Interviewer: What is the target, and where does the binder sit on it?

Designer: It is a flavin reductase from Micromonosporaceae, possibly just one domain of it. The site is mostly helical and mixes hydrophobic side chains with polar and charged ones. All structures and changes in binding here are computed, and none is measured.

Interviewer: The binder is an antibody Fv, and these are the starting sequences.

Target: MTGLDDVLHVPVRPVWSCSGCGPQVDWPCGYARAELTANLDPISRSMYAAERMVEAIADLPDEATPGDLFTRFLAWTRRAAR

Starting binder: VH: QVQLQESGPGLVKPSETLSLTCTVSGFSVRYFLWHWVRQAPGKGLEWLGVILGEYLIFYNTPFTSRLTISVDTSKNQFSLKLSSVTAADTAVYYCARGSLGAFDHWGQGTLVTVSS VL: EIVLTQSPDFQSVTPKEKVTITCRASQSVGNSLHWYQQKPDQSPKLLIKHASTLESGIPSRFSGSGSGTDFTLTINSLEAEDAATYYCQQSFSMPITFGQGTKLEIK

The two are predicted to dock like this:
């Protein structure tokens, strides 16, 4: 088993840190993005990320704008969607 | 407390554009996934598309050339335009809020009839 | 796209009996399967989300089970008010799709 394949990189709510990288690293981390890219087609990846953004809006409303959360959660998945 | 309400003309002529607005109250339109779903008389439910603010839009494949979904955050509304309509577009149109894939809130629905 | 096939299309049932409605997906949807009730001239109402989670305000006689491709909605003591059409819906893959519906009538 490789270290990357064994370590889960999922959000730790309500703070939205990465479970695999530790409490100082925001989810989605580089490993989470790589896993999502490898396992989901572009549309499914964007929808998965959009659902996480909606959850994060509920958890982080005071400090994060919707535009900030879009940049963090969804922008990296972006392709021209139809 | 979250409420959705569809509005728009109930009669549209063939080849013209069907235009509907969903007014959202009790929650900001900016913060959720918003959907349009329709139901032809006596038929099942058909998903049309989804919008998340200005950030994400997906349309069901048959509608990609005719459908536009948009949001107006100042009025807390999202809208549907379906161009080049035919009798096959006669349906009850629903707006709905998506939460983790489920539609937890629905408007009352509005019937749009396409007829000369 | 994922096709959802419900069974039966129609069922006439006696009050107080247990009713089972099934939904089969053409490919796995994990637990991303939801159930709705629709009465005549009304909007659909969410009953069950994520295969088995009862939506707030829905009577406990409703339950859902299954994962992957085979799902079941159960009504454990039918009430007269449960006469309606029931739909399953998947959200695993775009486009979002619904089953064709199951109409329940009271004998």
């Amino acid at each position: 088993m490789t270290g990357l394949d064994d370590v889960l990189h999922v959000p730790v709510r309500p703070v939205w840190s990465c479970s695999g990288c530790g409490p100082q690293v925001d989810w989605p981390c580089g490993y989470a993005r790589a896993e999502l890219t490898a396992n989901l087609d572009p549309i499914s990846r964007s929808m998965y990320a959009a659902e996480r953004m909606v959850e994060a809006i509920a958890d982080l409303p005071d400090e994060a704008t919707p535009g900030d959360l879009f940049t963090r959660f969804l922008a990296w998945t972006r392709r021209a969607a139809r | 407390q979250v409420q959705l309400q569809e509005s728009g003309p109930g009669l549209v002529k063939p080849s013209e554009t069907l235009s509907l607005t969903c007014t959202v109250s009790g929650f900001s339109v900016r913060y959720f996934l918003w959907h349009w779903v329709r139901q032809a008389p006596g038929k099942g439910l058909e998903w049309l598309g989804v919008i998340l603010g200005e950030y994400l839009i997906f349309y069901n494949t048959p509608f990609t050339s005719r459908l536009t979904i948009s949001v107006d955050t100042s009025k807390n509304q999202f809208s549907l335009k379906l161009s080049s309509v035919t009798a096959a577009d006669t349906a009850v149109y629903y707006c709905a809020r998506g939460s983790l894939g489920a539609f937890d809130h629905w408007g009352q629905g509005t019937l749009v009839t396409v007829s000369s | 796209e994922i096709v959802l096939t419900q069974s039966p299309d129609f069922q006439s049932v006696t009050p107080k009996e247990k009713v089972t409605i099934t939904c089969r997906a053409s490919q796995s949807v994990g637990n991303s399967l939801h159930w709705y009730q629709q009465k005549p001239d009304q909007s659909p109402k969410l009953l069950i989300k994520h295969a088995s989670t009862l939506e707030s305000g829905i009577p406990s006689r409703f339950s859902g089970s299954g994962s992957g491709t085979d799902f079941t909605l159960t009504i454990n003591s039918l009430e007269a008010e449960d006469a309606a059409t029931y739909y399953c819906q998947q959200s695993f893959s775009m486009p979002i799709t619904f089953g064709q519906g199951t109409k329940l009538e009271i004998k």

How do we tell the chains apart?

Designer: H: marks the heavy chain and L: the light chain, while residues without a prefix belong to the target. Numbering is sequential along each chain, with no antibody scheme. Each mutant is made from the running best and compared with it.

Interviewer: What does H:L52Q do?

Designer: H:Leu52, in CDR-H2, rests against target Ala50. The mutant is a far poorer predicted binder, with no reliable bound structure. A polar amide is probably a bad partner for alanine's methyl group.

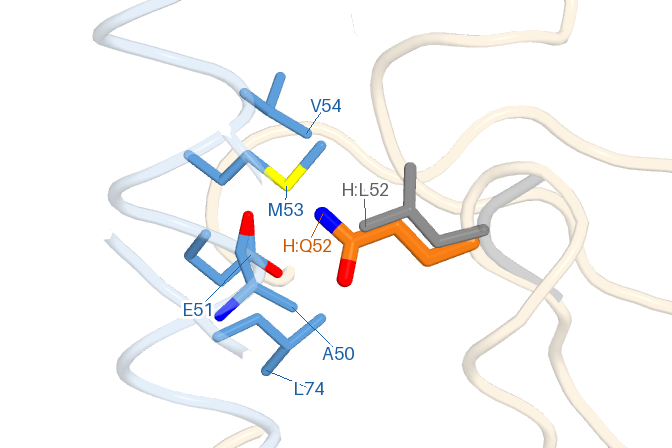
H:L52Q overlaid on the earlier pose near target Ala50 and Val54, with the old side chain gray, the new one orange and target residues blue. Throughout, dashed lines are the polar contacts of just the one model drawn; the description keeps to bonds found in a majority of the models.

Interviewer: What about H:L52M together with H:F32Y?

Designer: H:Leu52 touches Ala50, and H:Phe32, in CDR-H1, touches Val54. The pair brings a large predicted loss, and the binder's placement becomes uncertain. Leucine's branched shape may matter, or the added hydroxyl may be unwelcome, but the two effects cannot be separated.

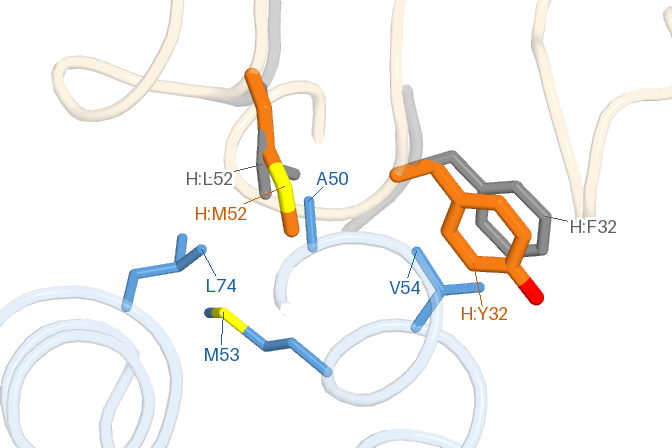
H:L52M and H:F32Y with target Ala50, Met53, Val54 and Leu74.

Interviewer: How does H:F58R fare?

Designer: H:Phe58, in CDR-H2, lies against Ile43, Ser46 and Met47. Arginine makes a much poorer predicted binder. There is no dependable pose to inspect, but burying a charge beside isoleucine and methionine is likely to be costly.

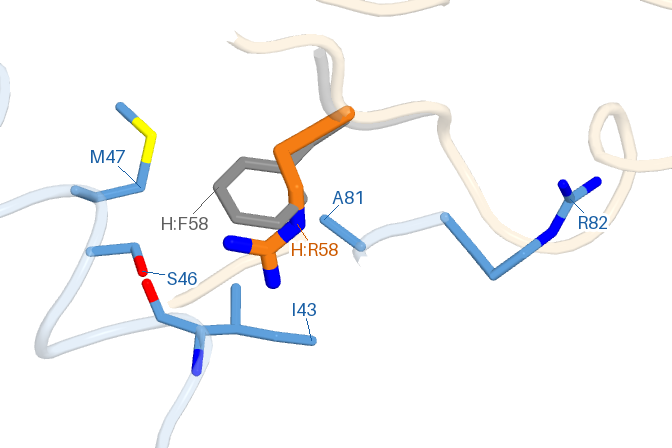
H:F58R overlaid on the earlier pose near target Ile43, Ser46 and Met47.

Interviewer: And H:F58I?

Designer: It replaces the same ring on Ile43, Ser46 and Met47. The predicted gain is large, and this becomes the running best. H:Ile58 keeps Ile43 and Met47 but lets go of Ser46. Elsewhere, H:Leu33 and H:Leu52 reach Val54 and L:Met94 gains a backbone hydrogen bond to Ser44, while H:Arg30 leaves Pro66. A compact hydrophobic side chain may let the whole binder settle more snugly.

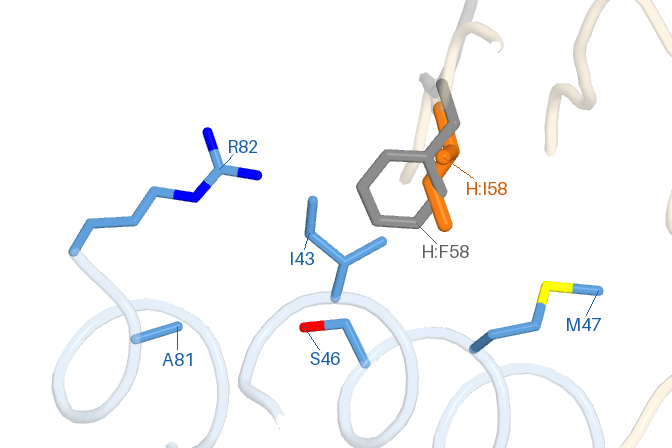
H:F58I with target Ile43, Ser46 and Met47.

Interviewer: What happens with H:L33Y?

Designer: H:Leu33, in CDR-H1, sits among Met47, Ala50, Glu51 and Val54, along one face of a helix. Tyrosine causes a large predicted loss and leaves no trustworthy pose. Its long, rigid side chain is probably too much for a space that leucine fits.

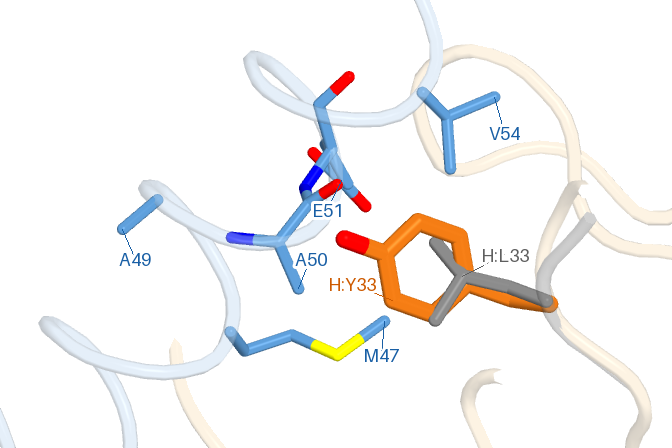
H:L33Y overlaid on the earlier pose near target Met47, Ala50, Glu51 and Val54.

Interviewer: What does H:Y55D do?

Designer: H:Tyr55, in CDR-H2, contacts Met53, Pro66, Gly67 and Phe70. This mutant is a far poorer predicted binder and cannot be placed with confidence. Aspartate presumably covers little of that largely nonpolar patch, and its charge prefers water.

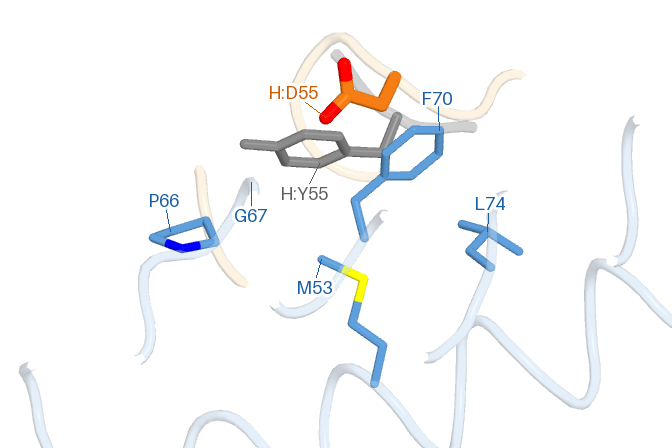
H:Y55D overlaid on the earlier pose near target Met53, Pro66, Gly67 and Phe70.

Interviewer: How about H:L100Q?

Designer: H:Leu100, in CDR-H3, leans on Glu55. The mutant is a better predicted binder, so the change is carried forward. H:Gln100 forms a hydrogen bond to Glu55. An amide can donate to a carboxylate where leucine's side chain cannot, which probably explains the gain.

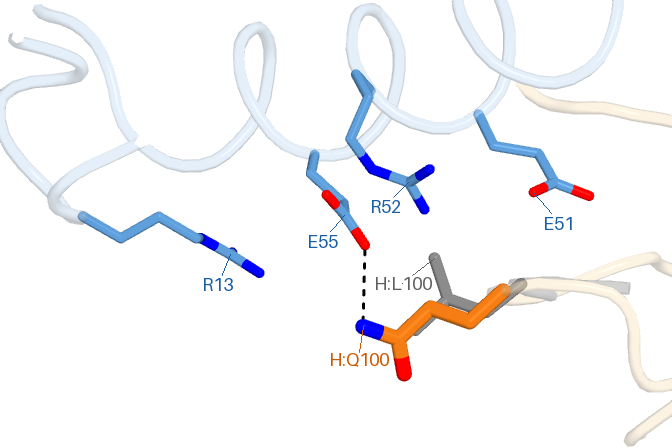
H:L100Q with target Arg13, Glu51, Arg52 and Glu55.

Interviewer: What comes of H:Y55T?

Designer: In the running best, H:Tyr55 lies against Met53, Pro66 and Phe70. A large predicted loss follows, with no well-defined complex. Threonine is uncharged, so its result and aspartate's together suggest that a short polar side chain cannot stand in for the ring.

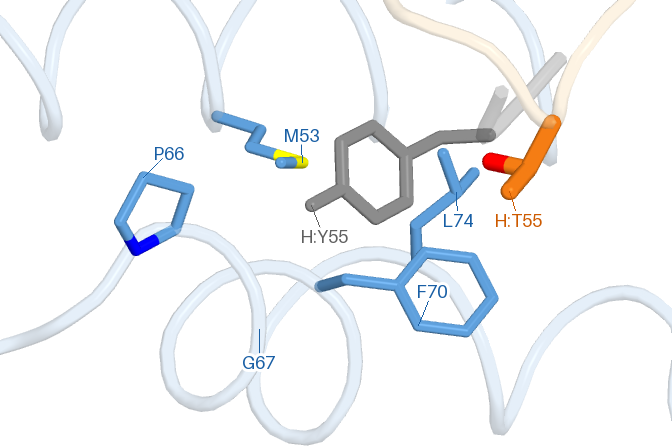
H:Y55T overlaid on the earlier pose near target Met53, Pro66 and Phe70.

Interviewer: And H:I58M?

Designer: H:Ile58 touches Ile43 and Met47. Methionine gives a poorer predicted binder, so isoleucine stays. H:Met58 keeps both contacts and also reaches Ser46, as phenylalanine does. Touching more of the target is not necessarily better, and a compact, branched shape seems to suit this spot.

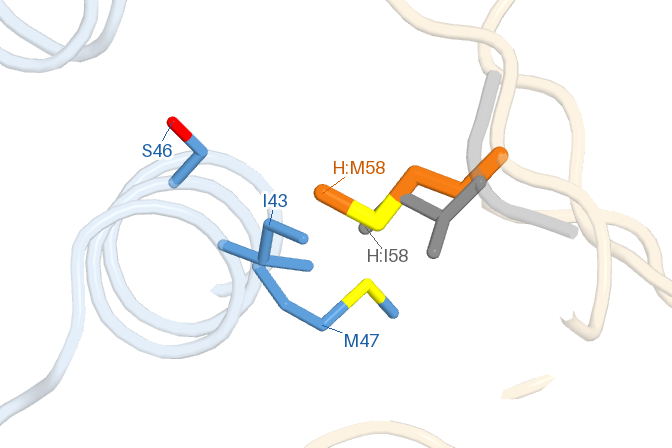
H:I58M with target Ile43, Ser46 and Met47.

Interviewer: On the light chain, what does L:M94S do?

Designer: L:Met94, in CDR-L3, contacts Ile43, Ser44 and Met47, with a backbone hydrogen bond to Ser44. The result is a predicted loss. Serine retains that bond and the Ile43 contact but no longer reaches Met47. Although L:Ile96 picks up Met47, H:Leu33 and H:Val50 lose it, and H:Leu33 also loses Val54. The longer side chain probably helps hold together a hydrophobic cluster around Met47.

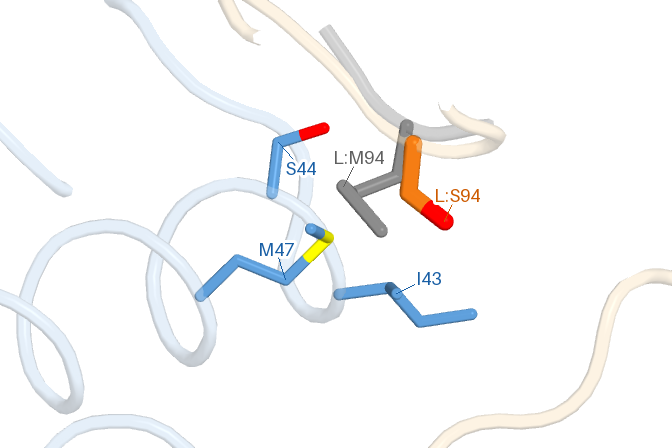
L:M94S with target Ile43, Ser44 and Met47.

Interviewer: What about H:F32Q with H:S99Y?

Designer: H:Phe32 rests on Val54, while H:Ser99, in CDR-H3, has no consistent contact with the target. Together the changes give a predicted gain, and both join the running best. H:Gln32 only grazes Val54, but H:Tyr99 lies against Val54 and Glu55, and H:Gln100 gains a backbone hydrogen bond to Glu51. The new ring may take over the old one's job from another loop, though neither change can be credited alone.

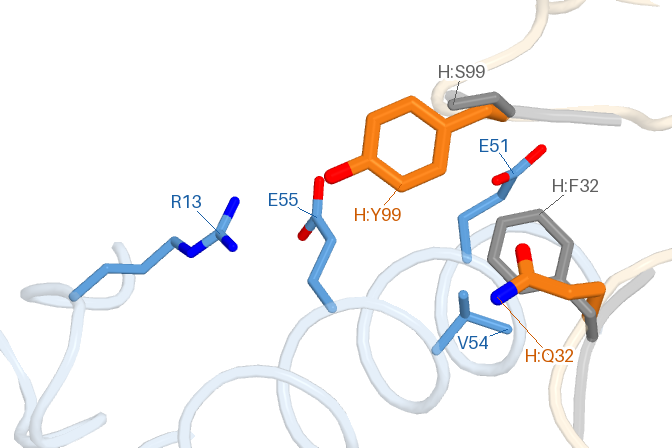
H:S99Y and H:F32Q with target Arg13, Glu51, Val54 and Glu55.

Interviewer: How does L:F92T fare?

Designer: L:Phe92, in CDR-L3, touches Leu40 in a target loop. Predicted binding is essentially unchanged, and the running best keeps phenylalanine. Threonine makes only glancing contact with Leu40 and Ser44, which suggests that the ring contributes little.

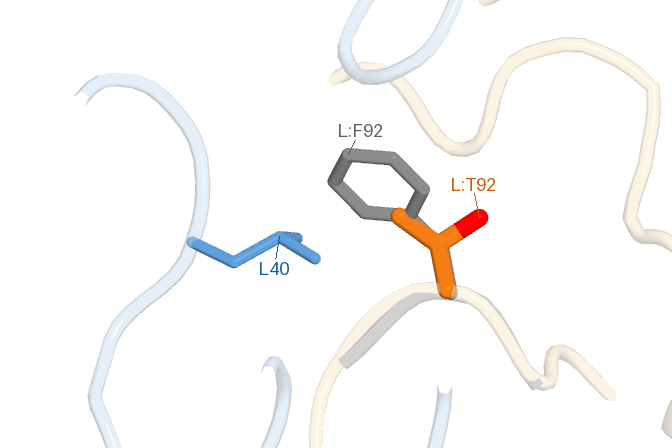
L:F92T with target Leu40.

Interviewer: And H:L33F combined with L:F92W?

Designer: H:Leu33 contacts Met47, Ala50, Glu51 and Val54, and L:Phe92 contacts Leu40. This is a much poorer predicted binder. Both new rings keep those partners, but H:Val50 loses Met47, H:Leu52 loses Ala50 and H:Tyr99 loses Val54. Bulk at H:33 may push its neighbors off the helix. That would fit the tyrosine result there, although the tryptophan could share the blame.

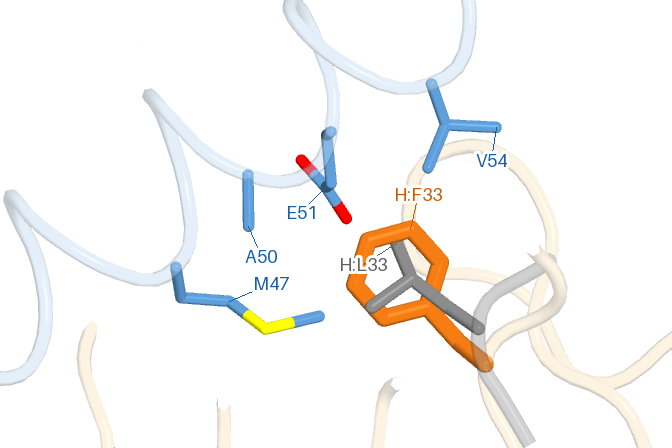
H:L33F with target Met47, Ala50, Glu51 and Val54.

Interviewer: What if H:L33F comes with H:G101Y?

Designer: H:Leu33 sits on that same helix face, and H:Gly101, in CDR-H3, makes a backbone hydrogen bond to Glu51. The predicted loss is large. H:Phe33 keeps leucine's partners, while H:Tyr101 touches Glu51 and hydrogen-bonds to Arg52 but lacks the backbone bond. H:Val50 and H:Leu52 again lose Met47 and Ala50, and H:Tyr55 loses Pro66. The repeated losses point to crowding by H:Phe33, but replacing glycine may also carry a cost.

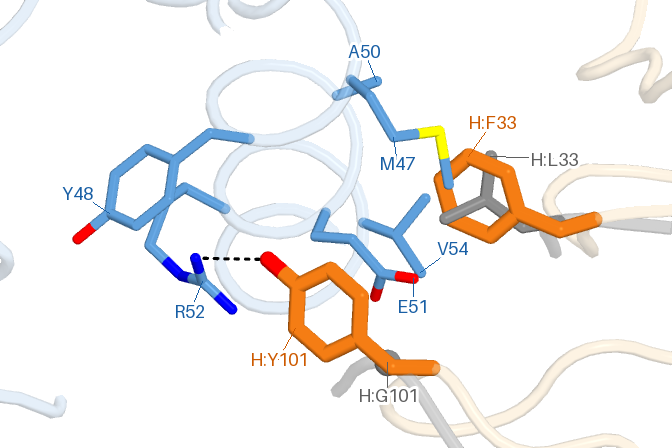
H:L33F and H:G101Y with target Met47, Ala50, Glu51, Arg52 and Val54.

Interviewer: What does H:Y55I do?

Designer: H:Tyr55 covers Met53, Pro66 and Phe70, and now also has a backbone hydrogen bond to Arg78. With isoleucine, the design is a poorer predicted binder. Of those contacts only Phe70 remains, and H:Gln100 loses its backbone bond to Glu51. Hydrophobic character seems to preserve part of the fit, but spanning the patch probably takes a broad ring.

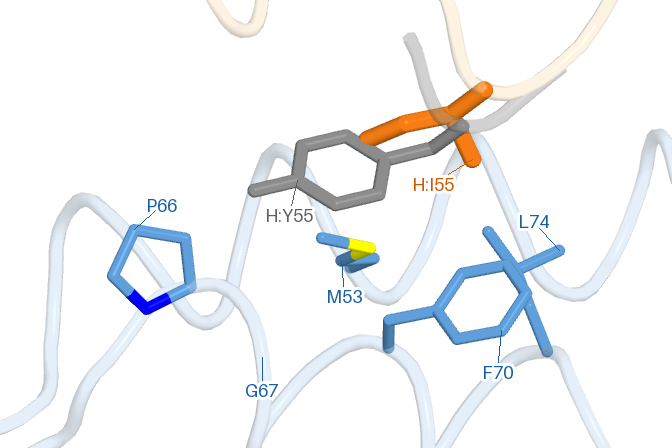
H:Y55I with target Met53, Pro66 and Phe70.

Interviewer: How about H:L33R with L:S93L?

Designer: H:Leu33 lies among Met47, Ala50, Glu51 and Val54, and L:Ser93, in CDR-L3, hydrogen-bonds to Ser44. The mutant shows a large predicted loss and has no reliable pose. Arginine may be too long and too charged for its spot despite the nearby Glu51, and leucine lacks serine's hydroxyl. Either change, or both, could be responsible.

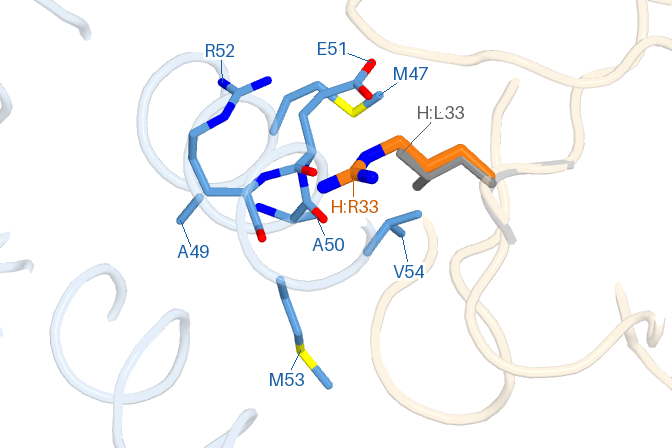
H:L33R overlaid on the earlier pose near target Met47, Ala50, Glu51 and Val54.

Interviewer: Which design is best overall?

Designer: The one carrying H:F58I, H:L100Q, H:F32Q and H:S99Y. It is a far better predicted binder than the start, and its interface is modelled with confidence.

Its sequence: VH: QVQLQESGPGLVKPSETLSLTCTVSGFSVRYQLWHWVRQAPGKGLEWLGVILGEYLIIYNTPFTSRLTISVDTSKNQFSLKLSSVTAADTAVYYCARGYQGAFDHWGQGTLVTVSS VL: EIVLTQSPDFQSVTPKEKVTITCRASQSVGNSLHWYQQKPDQSPKLLIKHASTLESGIPSRFSGSGSGTDFTLTINSLEAEDAATYYCQQSFSMPITFGQGTKLEIK

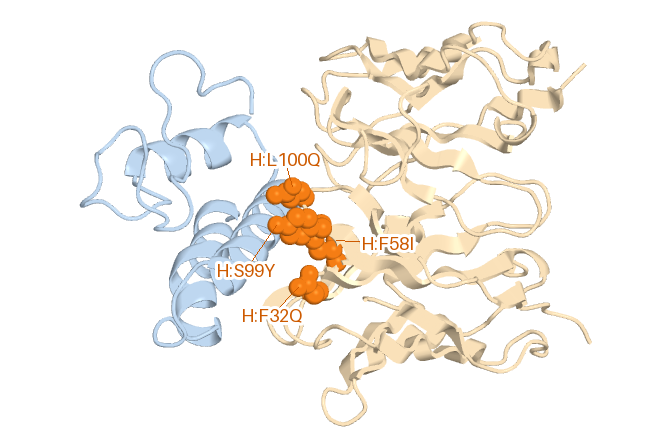
The whole final complex, with the target pale blue, the binder pale orange and the side chains that differ from the start as orange spheres.

Interviewer: So what does this target want from a binder?

Designer: The predictions favor aliphatic side chains along the helix face formed by Ile43, Met47, Ala50 and Val54. That means branched H:Leu33, H:Leu52 and H:Ile58, with the longer L:Met94 reaching Met47. The patch of Met53, Pro66 and Phe70 prefers the ring of H:Tyr55 to each smaller replacement tried.

At the acidic Glu51 and Glu55, they favor hydrogen bonds, supplied by the H:Gln100 side chain and the backbone of H:Gln100 and H:Gly101. H:Tyr99 over Val54 and Glu55 is favored when paired with H:Gln32. On the light chain, L:Ser93 and the L:Met94 backbone bond to Ser44, while L:92 accepts threonine about as well as phenylalanine.

They argue against rings at H:33, polar or charged replacements on the hydrophobic helix face, longer or bulkier side chains at H:58, and shortening H:Tyr55 or L:Met94.